The target is a bacterial DUF7718 domain-containing protein.

Target sequence: MPNKFRRHKKRFRLPRDFILPVKQSKLIEETDKLTRHSFPLSDNERITYVYSRNKRNKITEIISVIYDLFIQGEWVTVIYYDSAHGSLHRHETISFEDRRDITTEENVKKKGTRERWLTWAIKDIQKRSSYYKKLFLKRSNTRIDKLN

Starting minibinder: RSLAQRRRDERNFRLLVRAFEALRRSGRLTEDSLRALLRRYANTVAVLRRFLNYVRARGLNIEFRLVVADALIPQQEREAASGGGAAAAEADQ

A model of the two together, with the target as the first chain:
């Protein structure tokens, strides 16, 4: 389908694929309100989540849904979810020594509401926290595992 | 928001971004150095929200995103309590 713009006699028409990035780049609007919640999973594990809501109390963006470990006097992010580009993404911290994160799943959720995505992300961490913890500690030096 | 406040917010945002990027380039960006920048330049919801969007757009480390959100949330409460006027100097987490 090359030259679709020319063949249809329409000026400035873009391919359908090109439209997606514009609709997915949603900024936190001036009237949106940020909210933060946190609750423990154990003495040294917690979930923290931050999202924005509009005036109708609908979630507009998931800033983060975070699984943290308390290690050596600080909370360290193991994984987090966000919705910055119109889908739910999972990111994982490389290790305790290398706090950079990488996107491990780019399109965990693409359909449905941000409310459903938030609930899903929280439940995923509640179910799979031991798995995420095990991988994070395995990638880290062994001295860290004595701090749990 | 008044025109004067919008101009102050725009200036502060530009200074904040410049200082932030300087810390990043020199390898001196930490959570504490970012908190110091926010105290100096980001004294309104408008600046903090715009900077949060800036940090989110760059796909940066979650820790810095959280530092900005932690500053923004209590500022939202201060501005809501004062009817959107000048924010109090006191900061809550």
């Amino acid at each position: 389908m090359p030259n679709k713009f020319r063949r249809h006699k329409k000026r400035f028409r873009l391919p359908r694929d090109f439209i997606l990035p514009v609709k997915q780049s949603k900024l936190i609007e001036e009237t949106d309100k940020l909210t933060r919640h946190s609750f423990p999973l154990s003495d040294n594990e917690r979930i923290t989540y931050v999202y924005s809501r509009n005036k109708r109390n609908k979630i507009t963006e998931i800033i983060s849904v975070i699984y943290d470990l308390f290690i050596q006097g600080e909370w360290v992010t193991v994984i987090y979810y966000d919705s910055a580009h119109g889908s739910l993404h999972r990111h994982e911290t490389i290790s305790f020594e290398d706090r950079r994160d990488i996107t491990t799943e780019e399109n965990v959720k693409k359909k449905g509401t941000r409310e459903r995505w938030l609930t899903w992300a929280i439940k995923d961490i509640q179910k799979r926290s031991s798995y995420y913890k095990k991988l994070f500690l395995k990638r880290s030096n062994t001295r860290i595992d004595k701090l749990n | 928001r008044s025109l004067a406040q919008r101009r102050r917010d725009e200036r502060n945002f530009r200074l904040l971004v410049r200082a932030f990027e300087a810390l990043r380039r020199s390898g001196r960006l930490t959570e504490d150095s970012l908190r110091a920048l926010l105290r100096r330049y980001a004294n309104t919801v408008a600046v903090l929200r715009r900077f949060l969007n800036y940090v989110r757009a760059r796909g940066l480390n979650i820790e810095f995103r959280l530092v900005v959100a932690d500053a923004l949330i209590p500022q939202q409460e201060r501005e809501a309590a004062s009817g959107g006027g000048a924010a109090a100097a006191e900061a809550d987490q």

Every structure here is computed, and every binding outcome is inferred from those predictions rather than measured.

## Mutant 1: D70A

The starting design is the first template. Its Asp70, on helix 4, forms a salt bridge with target Arg36, and D70A removes the charge. The change is predicted to destabilize the complex severely and is dropped. The mutant cannot be placed reliably on the target, suggesting that the charge pair anchors this helix.

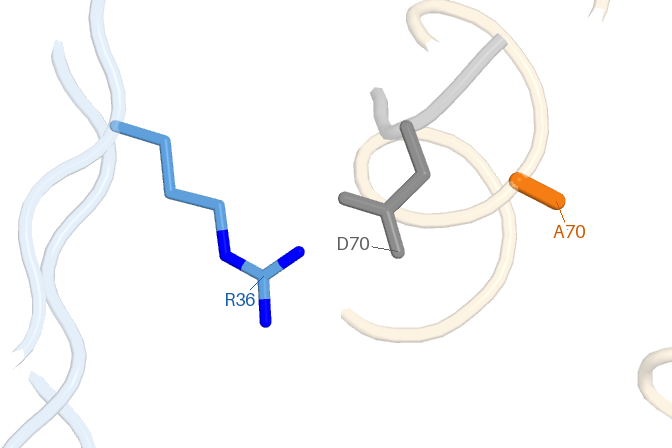
D70A laid onto the template's pose, with the old side chain in gray, the new one in orange and target Arg36 in blue. The close-ups each come from a single predicted structure, whose polar contacts are dashed; the text follows the consensus of the predictions, so the two can differ.

## Mutant 2: G84L

G84L adds a side chain at binder Gly84, a loop residue with no lasting target contact. Predicted binding is about the same, so the template stays. Although the pose moves, leucine finds no steady partner either, probably because it lies outside the interface.

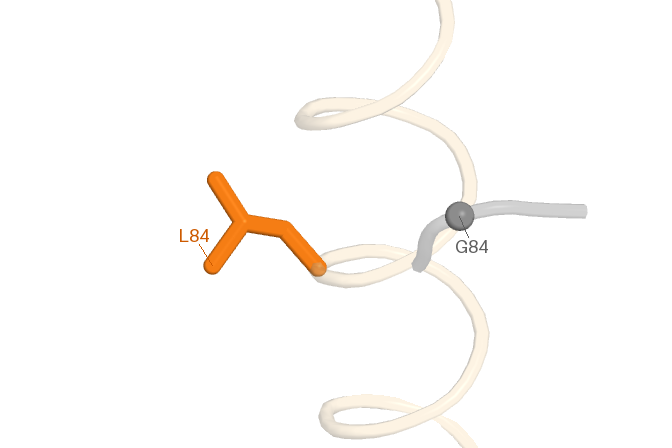
G84L with the template laid onto the new pose and no target residue near enough to draw.

## Mutant 3: I73Y

Binder Ile73, on helix 4, rests against Leu34 in a target strand. I73Y puts a large aromatic ring there. The calculation strongly disfavors it, and Ile73 remains. No dependable binding pose emerges, perhaps because the ring is too bulky to fit between helix and strand.

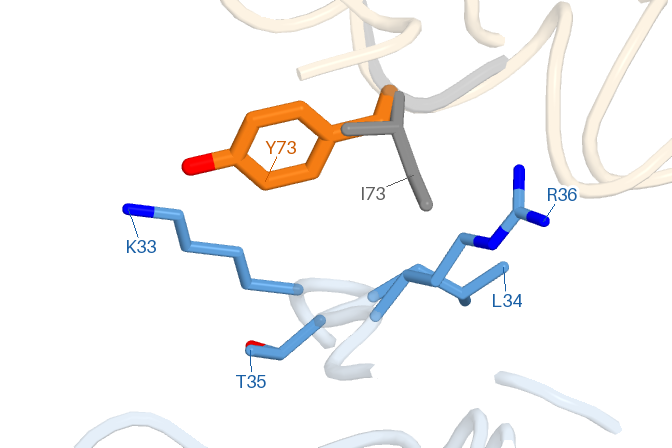
I73Y laid onto the template's pose, beside target Lys33, Leu34, Thr35 and Arg36.

## Mutant 4: I73S

I73S offers target Leu34 a small, polar serine in place of the same isoleucine. This mutant is predicted to bind far worse and is set aside. Its placement is also uncertain. Together with tyrosine, serine suggests that the position needs a nonpolar side chain of moderate size.

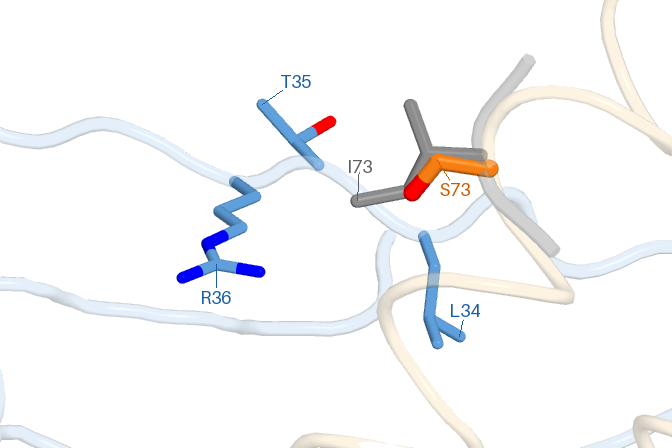
I73S beside target Leu34, Thr35 and Arg36.

## Mutant 5: L72R

Next door on helix 4, binder Leu72 also leans on target Leu34. L72R makes it a long, charged arginine. A large destabilization is predicted, so the template keeps leucine. The mutant has no well-defined pose, plausibly because a charge is costly to bury against a hydrophobic side chain.

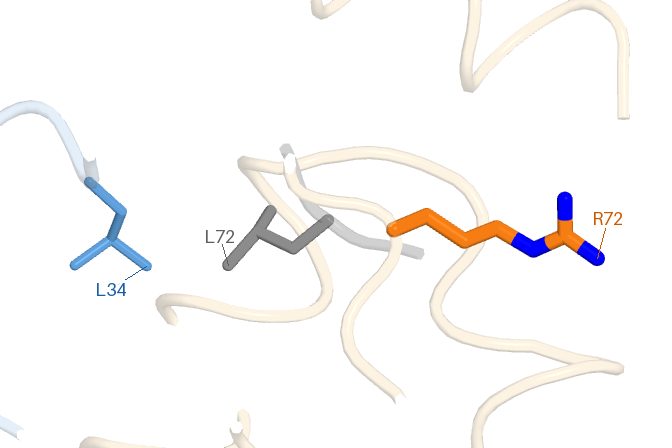
L72R next to target Leu34.

## Mutant 6: Q76W

Further along helix 4, binder Gln76 touches target Lys33 and hydrogen-bonds to the backbone of target Leu34. Q76W substitutes tryptophan. The mutant is predicted to bind worse and is not kept.

Trp76 still meets Lys33 but loses the hydrogen bond, and binder Arg65 loses its bond to the backbone of target Ile63. New contacts from binder Arg49 to target Glu29 and from binder Arg56 to the backbone of target Lys26 apparently do not compensate. Glutamine's amide seems better suited to the strand's exposed backbone.

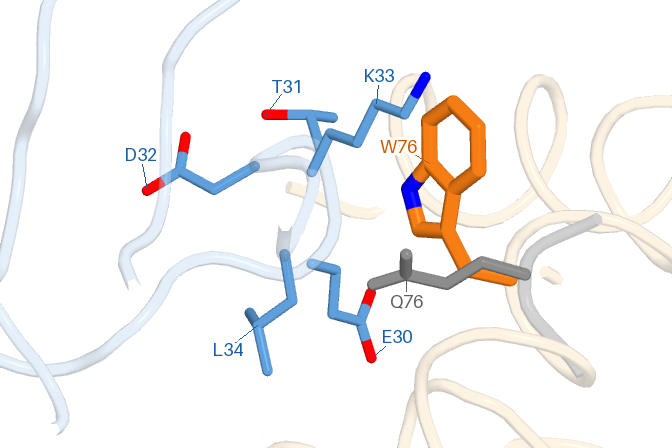
Q76W along target residues Glu30 through Leu34.

## Mutant 7: N61P

Binder Asn61 sits in the loop before helix 4, just grazing target Arg100 and Asp101. N61P turns it into proline. The calculation favors this change, and the mutant becomes the template. Pro61 has no persistent contact with the target, so the contacts do not explain the gain.

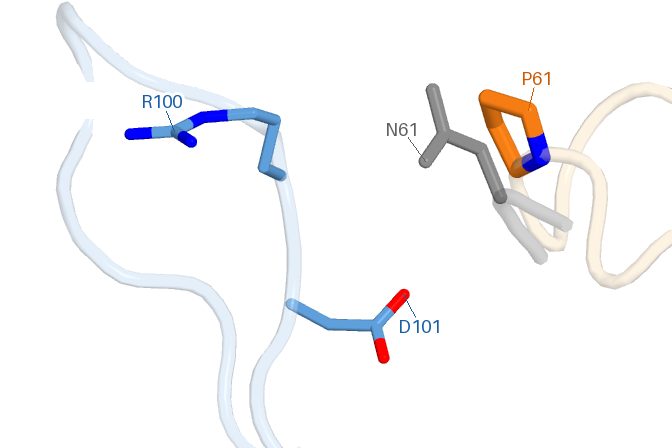
N61P near target Arg100 and Asp101.

## Mutant 8: L66M

On helix 4, binder Leu66 lies against the target's Ile66. L66M exchanges it for the longer, unbranched methionine. The change is predicted to stabilize the complex greatly and joins N61P in the template.

Met66 keeps the Ile66 contact and also reaches target Val50, while binder Arg65 gives up a hydrogen bond to target Tyr80. The flexible side chain probably covers this hydrophobic stretch of the strands more fully than leucine can.

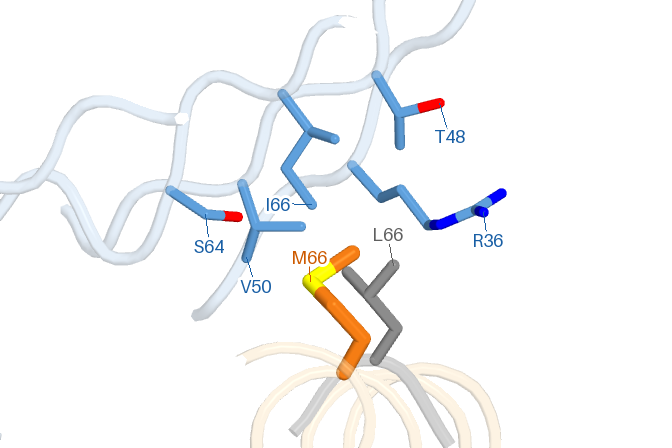
L66M among target Arg36, Thr48, Val50, Ser64 and Ile66.

## Mutant 9: L52T

Binder Leu52, on helix 3, nestles against target Ile28 and Leu34. L52T makes it shorter and more polar. The calculation disfavors the mutant, so Leu52 stays.

Thr52 only brushes Ile28, and the binder shifts. Its Arg65 lets go of target Ile63 and bonds to target Tyr80, while its Arg56 parts from Ile28. Threonine is likely too short to span the hydrophobic pair.

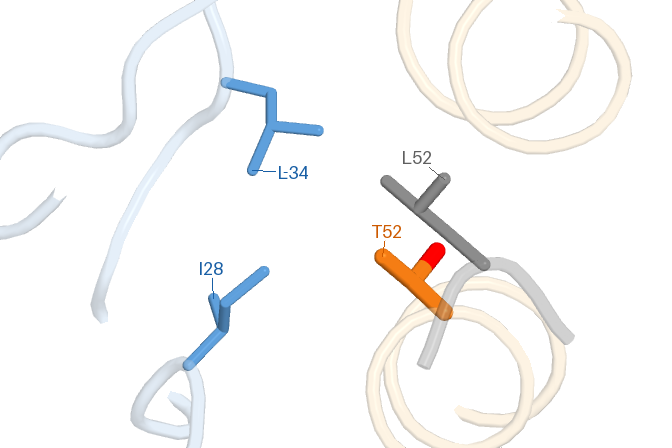
L52T facing target Ile28 and Leu34.

## Mutant 10: L52Y

L52Y presents target Ile28 and Leu34 with tyrosine instead of that leucine. Predicted binding is far worse, and the template is unchanged.

Tyr52 touches Ile28 but trades Leu34 for target Ile63 in an altered pose. Binder Arg49 and Arg56 gain contacts with target Asp32 and Glu61, respectively, yet Arg56 leaves Ile28 and Ile63, and binder Ile62 leaves target Ile66. The ring may be pushing the helices out of position.

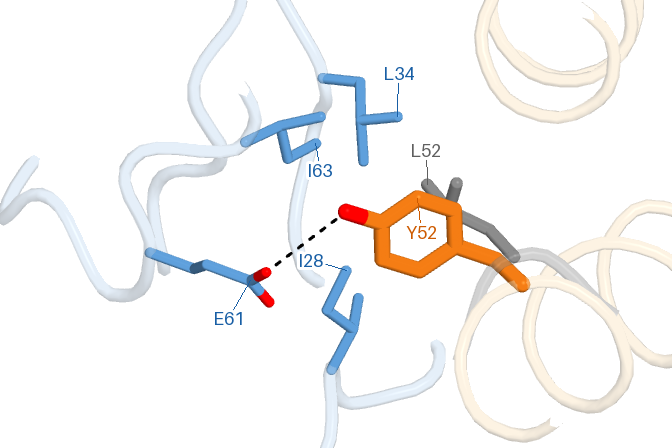
L52Y among target Ile28, Leu34, Glu61 and Ile63.

## Mutant 11: R49T

In the current template, Arg49 on helix 3 lies along a target loop, touching Ile28 and Glu30 and hydrogen-bonding to the backbone of Glu29 and Glu30. R49T replaces it with a small, neutral threonine. This mutant is predicted to bind better and takes over as the template.

Thr49 still touches Ile28 and Glu30, without the hydrogen bonds. Binder Ala46 now meets Glu30, and binder Gln76 gains a bond to the backbone of target Asp32 while losing its packing against target Leu34. A shorter side chain may let the binder settle more comfortably against the loop.

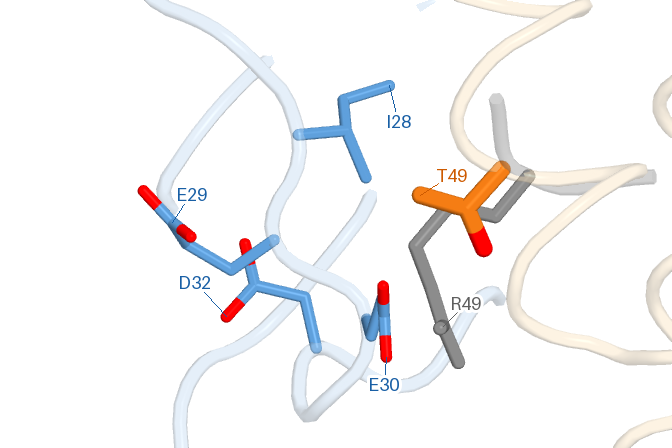
R49T beside target Ile28, Glu29, Glu30 and Asp32.

## Mutant 12: I73V

Binder Ile73 now contacts both Leu34 and Arg36 of the target. I73V trims it by one carbon. The calculation has no clear preference, so isoleucine stays. Val73 touches only Leu34, which suggests that compact hydrophobic contact there is what tyrosine and serine failed to supply.

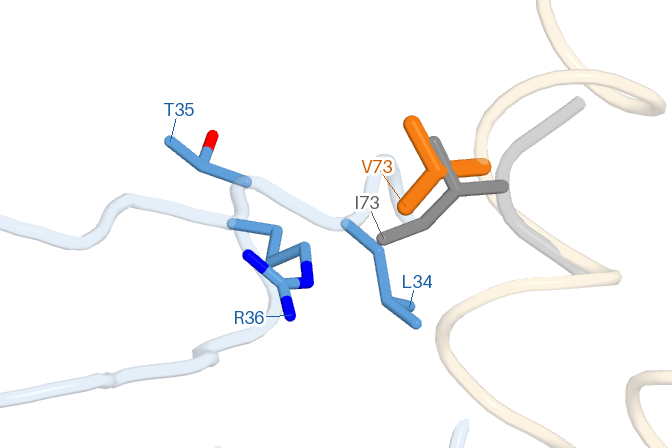
I73V beside target Leu34, Thr35 and Arg36.

## Mutant 13: E63L

Binder Glu63, early in helix 4, makes only glancing contact with target Thr77. E63L swaps the acid for a hydrophobic leucine. Predicted stability is essentially unchanged, and the change is not adopted. Leu63 finds no steady partner, so this position probably contributes little to the interface.

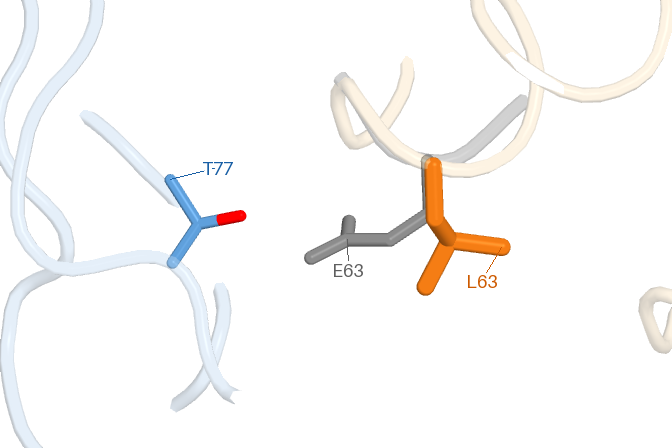
E63L near target Thr77.

## Mutant 14: L72M

L72M places methionine where binder Leu72 meets target Leu34. The mutant is predicted to bind about as well as the template, which is retained. Met72 preserves the contact, and binder Thr49 picks up one with target Glu29. Given the arginine result, nonpolar character seems to matter more here than exact shape.

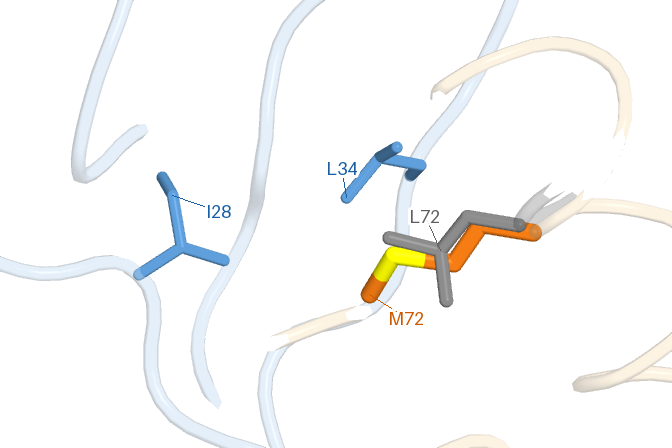
L72M with target Ile28 and Leu34.

## Mutant 15: A69K

Binder Ala69, on helix 4, is just within reach of target Leu34 and Val50. A69K introduces a long, charged lysine. The change is predicted to destabilize the complex sharply and is discarded.

Lys69 contacts target Val50 and Ile63 and hydrogen-bonds to target Ser64. However, the pose changes, bringing binder Arg24, Leu29 and Pro61 against target Leu14. Binder Arg65 loses its hold on Ile63 and its salt bridge to target Asp82. Alanine's small size probably lets the helix sit close to the strands.

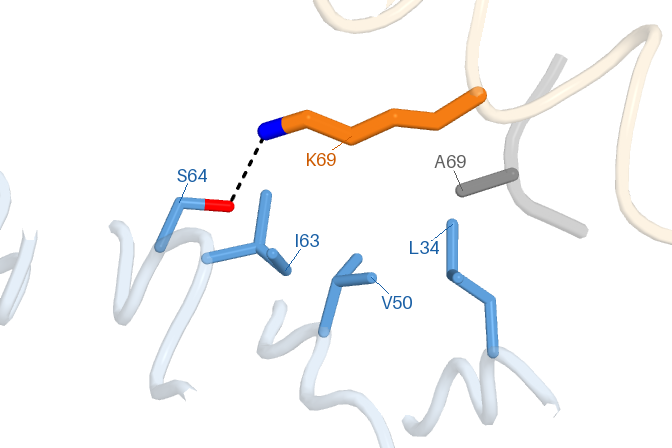
A69K among target Leu34, Val50, Ile63 and Ser64.

## Mutant 16: P61K

In the template's loop, Pro61 now lightly brushes target Asp101. P61K changes it to lysine. The calculation rates the two about equally, and proline stays. Lys61 touches target Arg99, while binder Ala46 loses contact with target Glu30. Since flexible lysine does as well, the earlier gain may owe more to removing asparagine than to proline's rigidity.

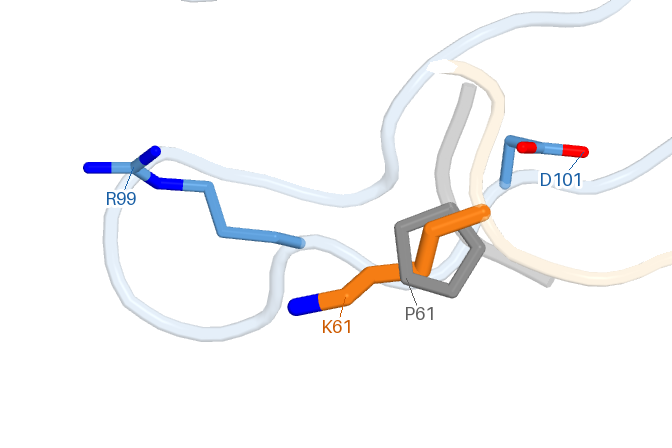
P61K near target Arg99 and Asp101.

## What the predictions favor

The best design carries R49T, N61P and L66M, and is predicted to bind far better than the start, with a confidently modelled interface.

Final sequence: RSLAQRRRDERNFRLLVRAFEALRRSGRLTEDSLRALLRRYANTVAVLTRFLNYVRARGLPIEFRMVVADALIPQQEREAASGGGAAAAEADQ

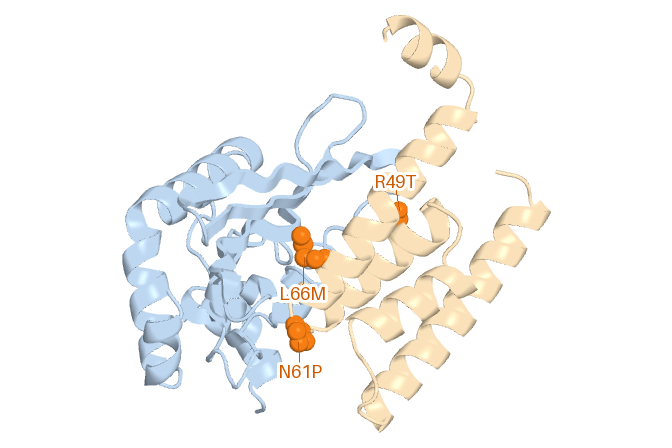
The final complex, with the target in pale blue, the binder in pale orange and the side chains changed by R49T, N61P and L66M as orange spheres.

The predictions favor a binder that lays well-fitted nonpolar side chains across the target's strands. On helix 4, Met66 spans target Val50 and Ile66, beside binder Ile62 on target Ile66, Thr77 and Tyr80. Target Leu34 is best met by leucine or methionine at binder position 72 and isoleucine or valine at 73, with a small alanine at 69. On helix 3, the favored residues facing target Ile28 are leucine at 52 and threonine at 49.

Polar contacts frame this patch. The calculation favors keeping binder Asp70 paired with target Arg36, and binder Gln76 bonded to the target backbone at Asp32 and Leu34. Binder Arg56 and Arg65 form modelled salt bridges with target Glu61 and Asp82, respectively, though like Ile62 they were never varied.

The changes to avoid, by these predictions, are removing the charge at 70, placing a long positive side chain at 69 or 72, introducing a bulky aromatic at 52, 73 or 76, and shrinking 52 or 73 to a small polar residue.